# Side-chain replacements in a minibinder against a YdhG-like protein

This site on a bacterial YdhG-like domain-containing protein posed a mixed chemical problem: aromatic rings to cover, lysines and arginines to accommodate, and loop backbone whose hydrogen bonds had to be satisfied by either water or binder. All structures and outcomes here came from comparing computed complexes, not from measurements.

Target sequence: MKDPNVDEFIQSADKWSAEMAFLRRILLDCLMVETYKWRTPVYMVGTKNIIAISSLKDHCALNFFNGALLQDEENMLIKPGEHTQLGRWMKFNSVEQILAKEELIKAYILEAIEVEKMGLKMEKSTEIPHPEELTAIFDKKPALKTAFDKLTLGRQRAYLRFFTDGKQSETRTSRIEKNEKYILKGIGLTDCICGLTKRKPSCDGSHRAIENFKR

Starting 93-residue minibinder: ENYTIIMYEEGLTLFVNIISNDGELTVEYGYVDIEEGETESYTVSLDNFKEGIEELLIELGLDPEAIIEDLKLQIEETDDDEDDVEELLEELN

In silico complex, binder last:
């Protein structure tokens, strides 16, 4: 159904109001759930955000959250930045363009819905290799490996980046050894260890283990 | 006079709201992770934006250099105030 906040967003827009209204209609025709998040129209299936309408300086756009997973046979998708992993823009600057491409836009939207229903995900966590020092410690301490594997993927990535940033083997080993006790307790690299933070599970910066960020 | 940038990485929605009042910039940034039930936001003056968002990105296990580089490009594509863009890009450098 139509969200009143999206009504106001489109009606009050200085630019692209007509274009966004047509994109909105196409999204609703695809039976997406309309919501308003982060001051932006967002379109969902189930609990998953799939597409947003973005107002850019020279275009309006559909922002496909998992756009990298689409086939994009018509080359309609643009990376917002050189290092962007998943998000993609489909840009428009006129109502005529949107109307001419309506069936193509619907096809992309329907594919984005199918990708989410199938549970397809970009493989990211396997791109940060374990340093040799970590592998050696895990071989000696299987309980530590088990505890590490139980961490969320974000916490695993944070530790792996911190460990691999050490340019010397001794630095990497030291970073791993200093964090073994936290890993065994299920504590992430930046998690609060003092209990005084108001930002759970992270420290608000006042008490985070300084030893992890000292150089 | 608000601009919003949304980046979606690894099941996290990152957002940056740029708030301009009479040429003075305030930034709200944060993330949502629906699968882990986590959401956080922070509002800072421009002077604290780079350090704050770098800390958050490290905390989330994302690459701060890569994300900030993309953020700069998206600021240029989104915000049509040349003076605000220049200030934001200088802070993020």
């Amino acid at each position: 159904m139509k969200d009143p906040n999206v009504d106001e967003f489109i009606q009050s827009a200085d630019k692209w109001s007509a274009e966004m209204a047509f994109l909105r209609r196409i999204l609703l025709d695809c039976l997406m759930v309309e919501t308003y998040k982060w001051r932006t129209p967002v379109y969902m299936v189930g609990t998953k955000n799939i597409i947003a309408i973005s107002s850019l300086k020279d275009h309006c756009a559909l922002n496909f959250f998992n756009g990298a997973l689409l086939q994009d046979e018509e080359n309609m998708l643009i990376k917002p930045g050189e290092h962007t992993q998943l998000g993609r823009w489909m840009k428009f600057n006129s109502v005529e363009q949107i109307l001419a491409k309506e069936e193509l836009i619907k096809a992309y939207i329907l594919e984005a819905i199918e990708v989410e229903k199938m549970g397809l995900k970009m493989e990211k966590s396997t791109e940060i290799p374990h340093p040799e020092e970590l592998t050696a410690i895990f071989d000696k301490k299987p309980a530590l490996k088990t505890a590490f594997d139980k961490l969320t993927l974000g916490r695993q990535r944070a530790y792996l980046r911190f460990f691999t940033d050490g340019k010397q083997s001794e630095t990497r080993t030291s970073r791993i050894e200093k964090n073994e006790k936290y890993i065994l307790k299920g504590i992430g690299l930046t998690d609060c260890i003092c209990g005084l933070t108001k930002r759970k599970p992270s420290c608000d910066g006042s008490h985070r283990a300084i030893e992890n960020f000292k150089r | 006079e608000n601009y919003t940038i949304i980046m979606y990485e690894e099941g996290l929605t990152l957002f940056v709201n740029i708030i301009s009042n009479d040429g003075e910039l305030t930034v709200e940034y944060g993330y949502v992770d629906i699968e882990e039930g986590e959401t956080e936001s922070y509002t800072v003056s421009l002077d604290n934006f780079k350090e704050g968002i770098e800390e958050l990105l490290i905390e989330l296990g994302l690459d701060p250099e890569a994300i900030i580089e993309d953020l700069k490009l998206q600021i240029e594509e989104t915000d049509d105030d040349e003076d605000d863009v220049e200030e934001l890009l200088e802070e993020l450098n």

Each variant was built on the current lead and compared with it, beginning with this design.

## Ile6His + Glu55Leu

Binder Ile6, in strand 1, lay against target Trp38, Thr40 and Phe65, while Glu55 in helix 1 paired with target Arg199. Calculations indicated that the replacements disfavored complex formation, so the lead stayed. Neither new residue could be placed reliably. Putting a polar ring in a hydrophobic patch or removing the charge pair may have hurt.

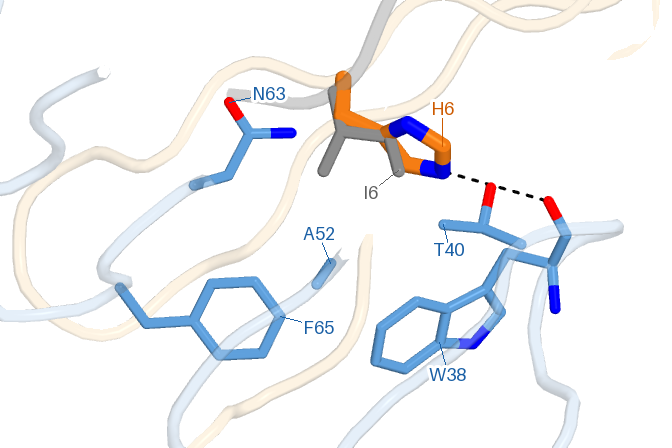
Ile6His beside target Trp38, Thr40 and Phe65, with the old side chain gray, the new one orange and target residues blue. Throughout, dashed lines are the polar contacts of just the one model drawn; the text follows the consensus of the predictions, so the two can differ.

## Glu36Asp + Gln74Leu

Binder loop residue Glu36 had no lasting contact, and Gln74 in helix 2 rested on target Pro80 and Trp89. Set against the current lead, the variant was predicted to bind equally well and was not kept. Leu74 covered the same rings, suggesting that this contact did not need an amide.

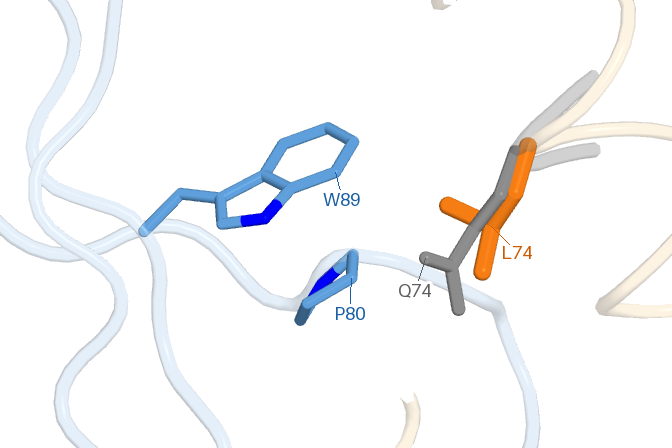
Gln74Leu with target Pro80 and Trp89.

## Tyr8Gln

Binder Tyr8, in strand 1, contacted target Phe65 and Asn66. With glutamine there, the modelled grip tightened greatly, and this variant became the lead. Gln8 still met target Phe65, and binder Glu10 gained a backbone hydrogen bond to target Arg157. A slimmer, flexible polar side chain probably let the strand and adjoining loop settle better.

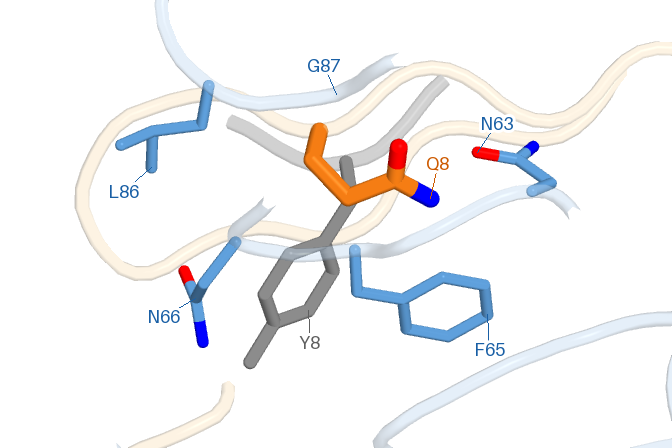
Tyr8Gln among target Asn63, Phe65, Asn66, Leu86 and Gly87.

## Gln8Ile

Binder Gln8, resting on target Phe65, was next replaced by isoleucine. The prediction came out far worse than the current lead, so glutamine stayed. Ile8 reached target Leu86 and Gly87 as well as Phe65, while distant binder Asp80 lost its contacts. Extra hydrophobic contact apparently could not make up for a branched, nonpolar side chain in partly polar surroundings.

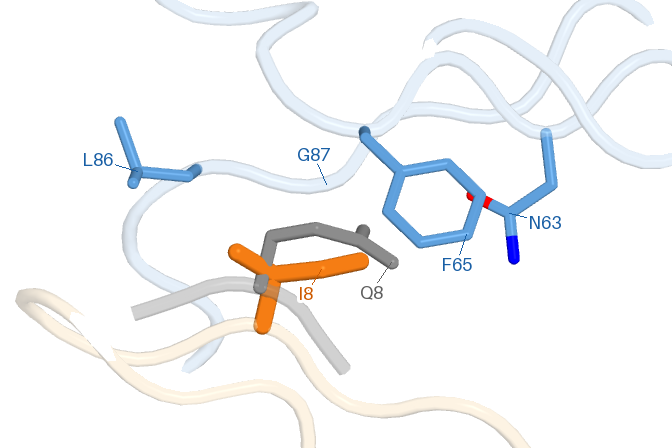
Gln8Ile with target Asn63, Phe65, Leu86 and Gly87.

## Thr4Val + Thr13Val

These binder threonines, in strands 1 and 2, both touched target Trp38, and Thr4 hydrogen-bonded to its backbone. The calculations found complex formation less favorable, and the pair was dropped. Val13 held its contact, but Val4 only grazed the target. Losing the hydroxyls may have mattered, although the Thr4 bond had also vanished in Glu36Asp + Gln74Leu without a net cost.

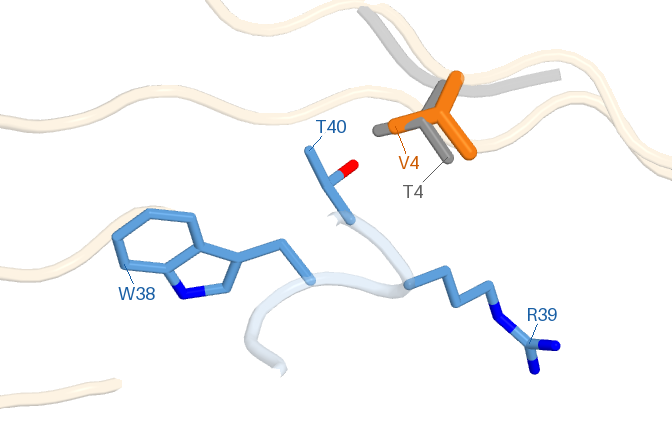
Thr4Val near target Trp38, Arg39 and Thr40.

## Phe15Leu + Gln74Met

Binder Phe15, in strand 2, leaned on target Trp38, and binder Gln74 on target Pro80 and Trp89. The variant was predicted to bind about as strongly as the current lead, which remained. Both new side chains kept those partners, so aliphatic groups seemed adequate for covering these rings.

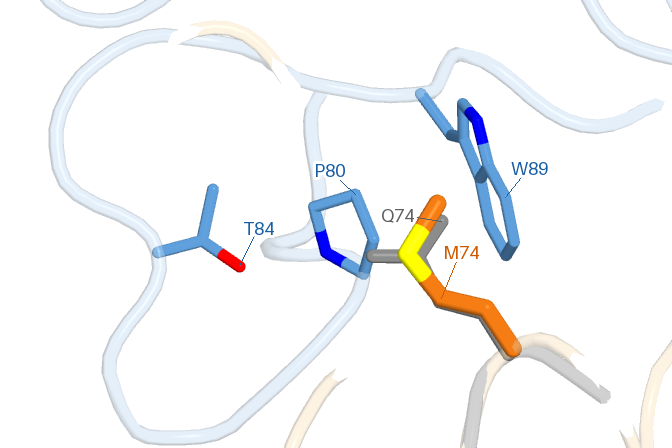
Gln74Met with target Pro80, Thr84 and Trp89.

## Glu9Arg + Asn17Leu

In the binder's first two strands, Glu9 brushed target Gln85 and Leu86, and Asn17 brushed target Arg39. The computed grip loosened sharply, and the variant was discarded. Leu17 settled against Arg39 and Arg9 made only faint contact, but the binder shifted and its Glu10 lost the backbone bond to target Arg157. Reversing a charge near a basic site was a plausible cause, though not isolated.

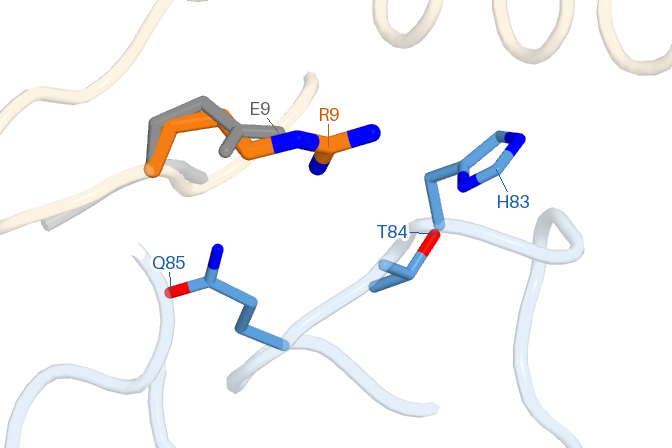
Glu9Arg beside target His83, Thr84 and Gln85.

## Leu60Gln + Leu62Trp

Binder Leu60, in helix 1, skimmed target Gly154 and Arg157, while Leu62 in the next loop skimmed target Arg157 and Arg161. Predicted binding was far worse, leaving the lead unchanged. Gln60 gained a backbone hydrogen bond to Arg157 and Trp62 lay against it, while binder Thr4 lost its bond to target Trp38. These contacts hardly explained the drop; perhaps the leucines supported the binder's own fold.

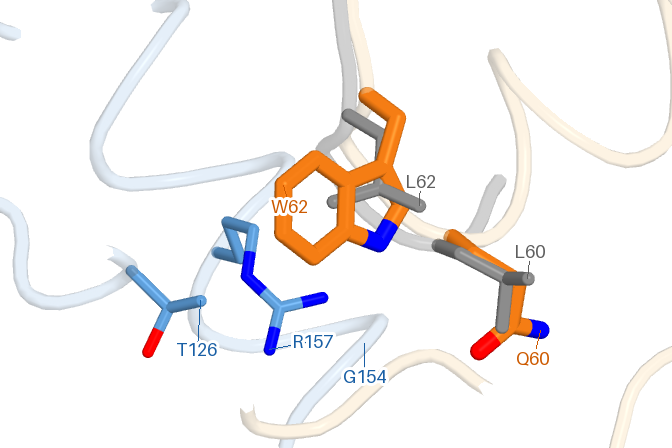
Leu60Gln + Leu62Trp with target Thr126, Gly154 and Arg157.

## Glu36Thr + Asp79Val

Both positions lay in binder loops, Glu36 without a steady partner and Asp79 just reaching target Lys57. Calculations indicated that the pair favored complex formation, and it became the lead. Thr36 only grazed target Thr152, Val79 stayed marginal, and binder Gln8 gained contact with target Gly87. Such small changes left the cause unclear, and neither replacement could be credited alone.

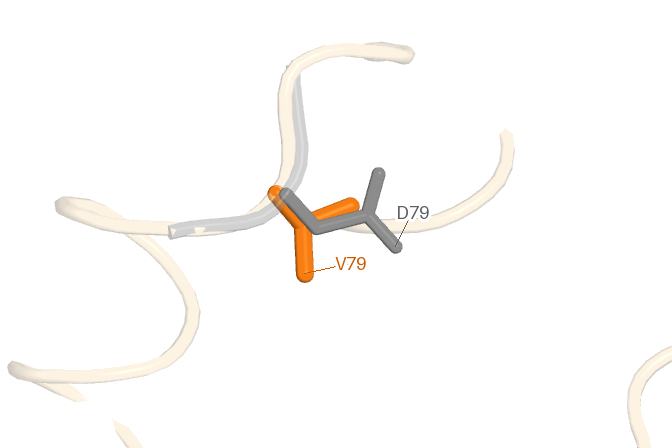
Asp79Val, with no target residue near enough to be drawn.

## Val32Tyr + Leu73Ala

Binder Val32, in strand 3, touched target Trp38, while Leu73 in helix 2 lightly met target Pro80, Gly81 and Glu82. The variant was a stronger predicted binder than the current lead and replaced it. Tyr32 stayed on Trp38 and Ala73 remained peripheral. The binder gave up its Thr4 hydrogen bond and Ile6 contact with Trp38, plus its Glu55 salt bridge to target Arg199. A broader ring against the tryptophan, or less bulk on the helix, may have outweighed those losses.

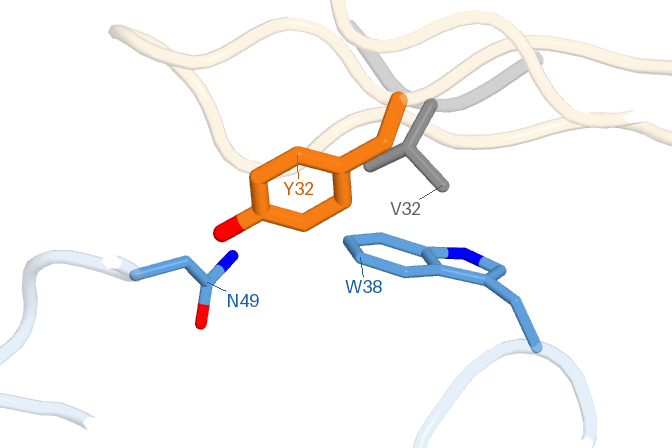
Val32Tyr with target Trp38 and Asn49.

## Glu10Pro + Ile34Met

Binder loop residue Glu10 hydrogen-bonded to target Ser125 and held target Arg157 through a salt bridge and a backbone bond. Ile34, in another binder loop, grazed target Lys48. The modelled grip neither tightened nor loosened, so the lead stood. Pro10 instead lay against target Gln85, Met122 and Lys124, and Met34 stayed marginal. New contacts, including a backbone bond between binder Gln8 and target Gly87, possibly offset the lost ones.

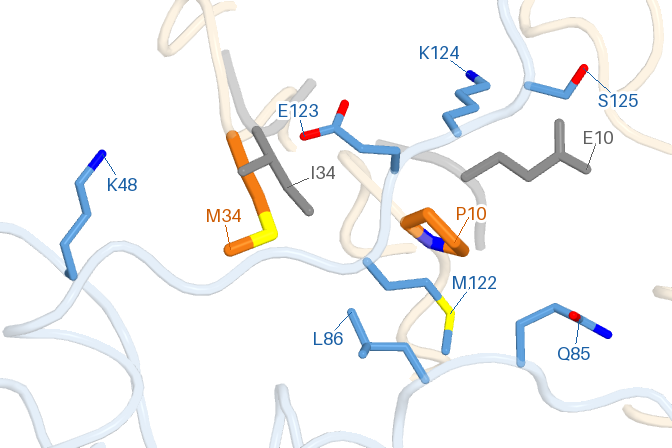
Glu10Pro + Ile34Met with target Lys48, Gln85, Met122, Lys124 and Ser125.

## Glu10Tyr + Thr78Val

Binder Glu10 engaged target Ser125 and Arg157, while Thr78 in helix 2 skirted target Ser55, Leu56 and Lys57. The prediction was level with the current lead, and neither replacement was kept. Tyr10 retained the backbone bond and met target Gln85 and Met122, perhaps compensating for the salt bridge. Val78 remained at the fringe.

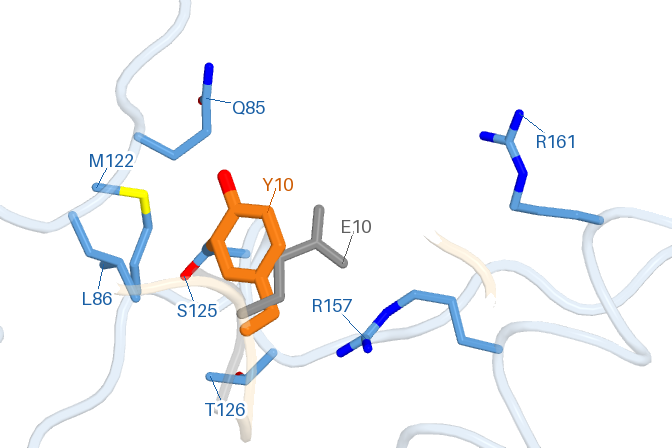
Glu10Tyr among target Gln85, Met122, Ser125 and Arg157.

## Glu10Gly + Glu40Gln

This variant removed the binder side chain that reached target Ser125 and Arg157, and neutralized Glu40, a strand 4 residue with no regular partner. Calculations indicated a neutral effect on complex formation, and the lead was retained. Gly10 scarcely met the target and Gln40 stayed unengaged, suggesting that the Glu10 interactions brought little net benefit, as is common for polar pairs competing with water.

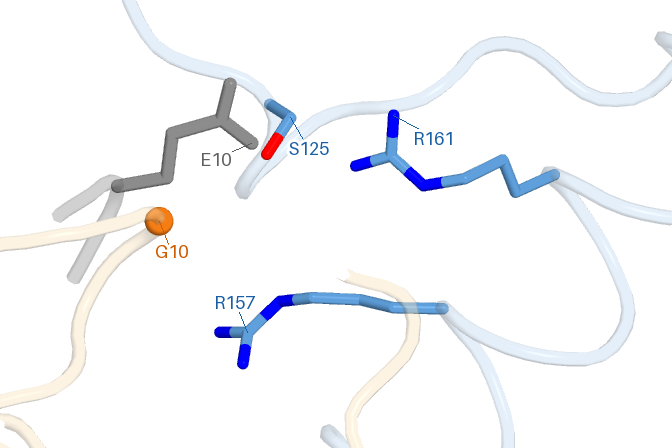
Glu10Gly near target Ser125, Arg157 and Arg161.

## Asp33Met + Glu51Asn

Binder Asp33, in strand 3, brushed target Thr152 and Leu153, whereas Glu51 in helix 1 had no stable contact. The variant was an equivalent predicted binder and was set aside. Neither new residue engaged the target. The binder shifted and regained its Thr4 and Ile6 contacts with target Trp38, apparently without net advantage.

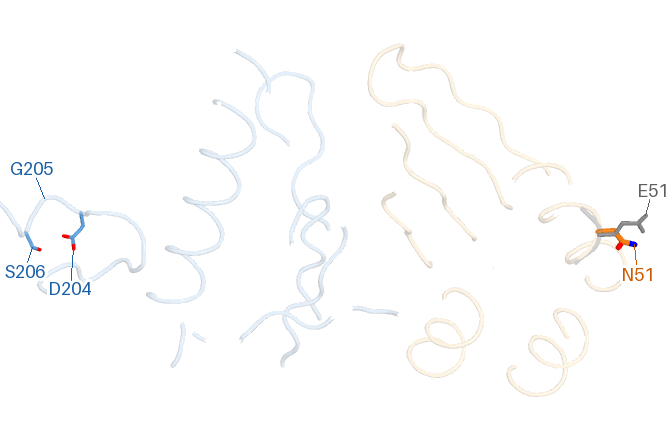
Glu51Asn with target Asp204, Gly205 and Ser206.

## Glu10Ile + Glu51Asp

Binder Glu10, the partner of target Ser125 and Arg157, was replaced together with the binder's unengaged Glu51. The computed grip was essentially unchanged, so the lead stayed. Ile10 lay along target Gln85 and Met122 through Lys124, while Asp51 found no partner. Nonpolar contact again seemed able to substitute for polar bonds in this loop.

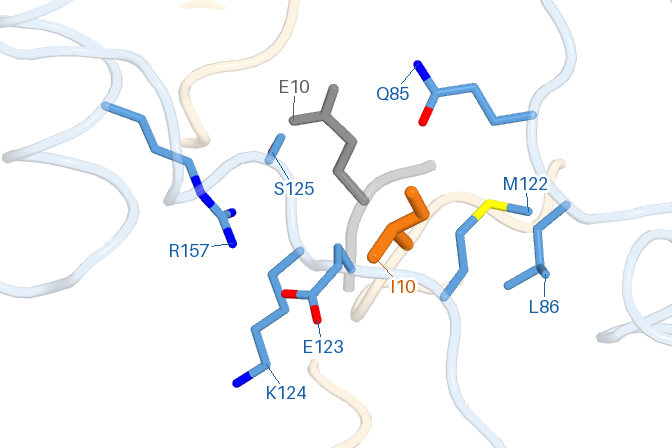
Glu10Ile beside target Gln85, Met122, Glu123 and Lys124.

## The resulting design and what the target wanted

The best design overall carried Tyr8Gln + Val32Tyr + Glu36Thr + Leu73Ala + Asp79Val. It was predicted to bind far better than the start, with a confidently modelled interface.

Final sequence: ENYTIIMQEEGLTLFVNIISNDGELTVEYGYYDIETGETESYTVSLDNFKEGIEELLIELGLDPEAIIEDLKAQIEETVDDEDDVEELLEELN

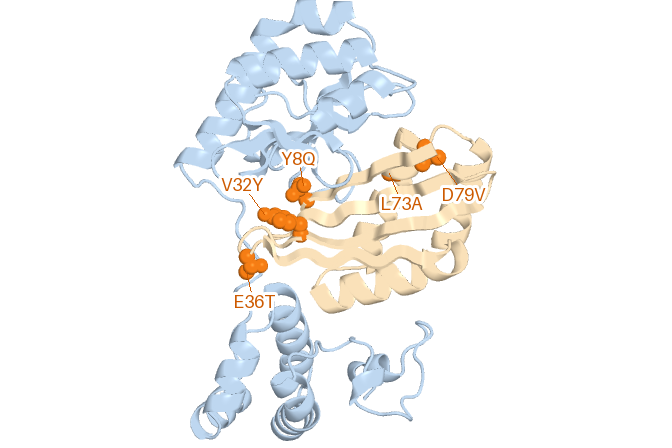
The whole final complex, with the target pale blue, the binder pale orange and side chains that differ from the start as orange spheres.

The predictions favored a binder whose strands covered the target's aromatic residues: Thr13, Phe15 and Tyr32 around target Trp38, and Ile6 and Gln8 on target Phe65. Helix 2 supplied a second patch, where Asp70 hydrogen-bonded to the target's Glu82 to Thr84 loop, Gln74 covered target Pro80 and Trp89, and Glu77 paired with target Lys91. Other binder carboxylates met target Lys15, Arg39 and Arg155. These acidic positions were never varied, so their importance was inferred from structure alone.

The clearest preference was for flexible, polar glutamine over tyrosine or isoleucine at binder position 8. Tyr32 with Ala73, and Thr36 with Val79, were favored as pairs. Position 74 accepted leucine or methionine, position 15 accepted leucine, and position 10 tolerated very different residues despite its convincing salt bridge.

The predictions argued against histidine at binder position 6 combined with leucine at 55, and against valines at both 4 and 13. They weighed more heavily against arginine at 9 with leucine at 17, and against exchanging the leucines at 60 and 62 for glutamine and tryptophan, even though the original residues made little contact with the target.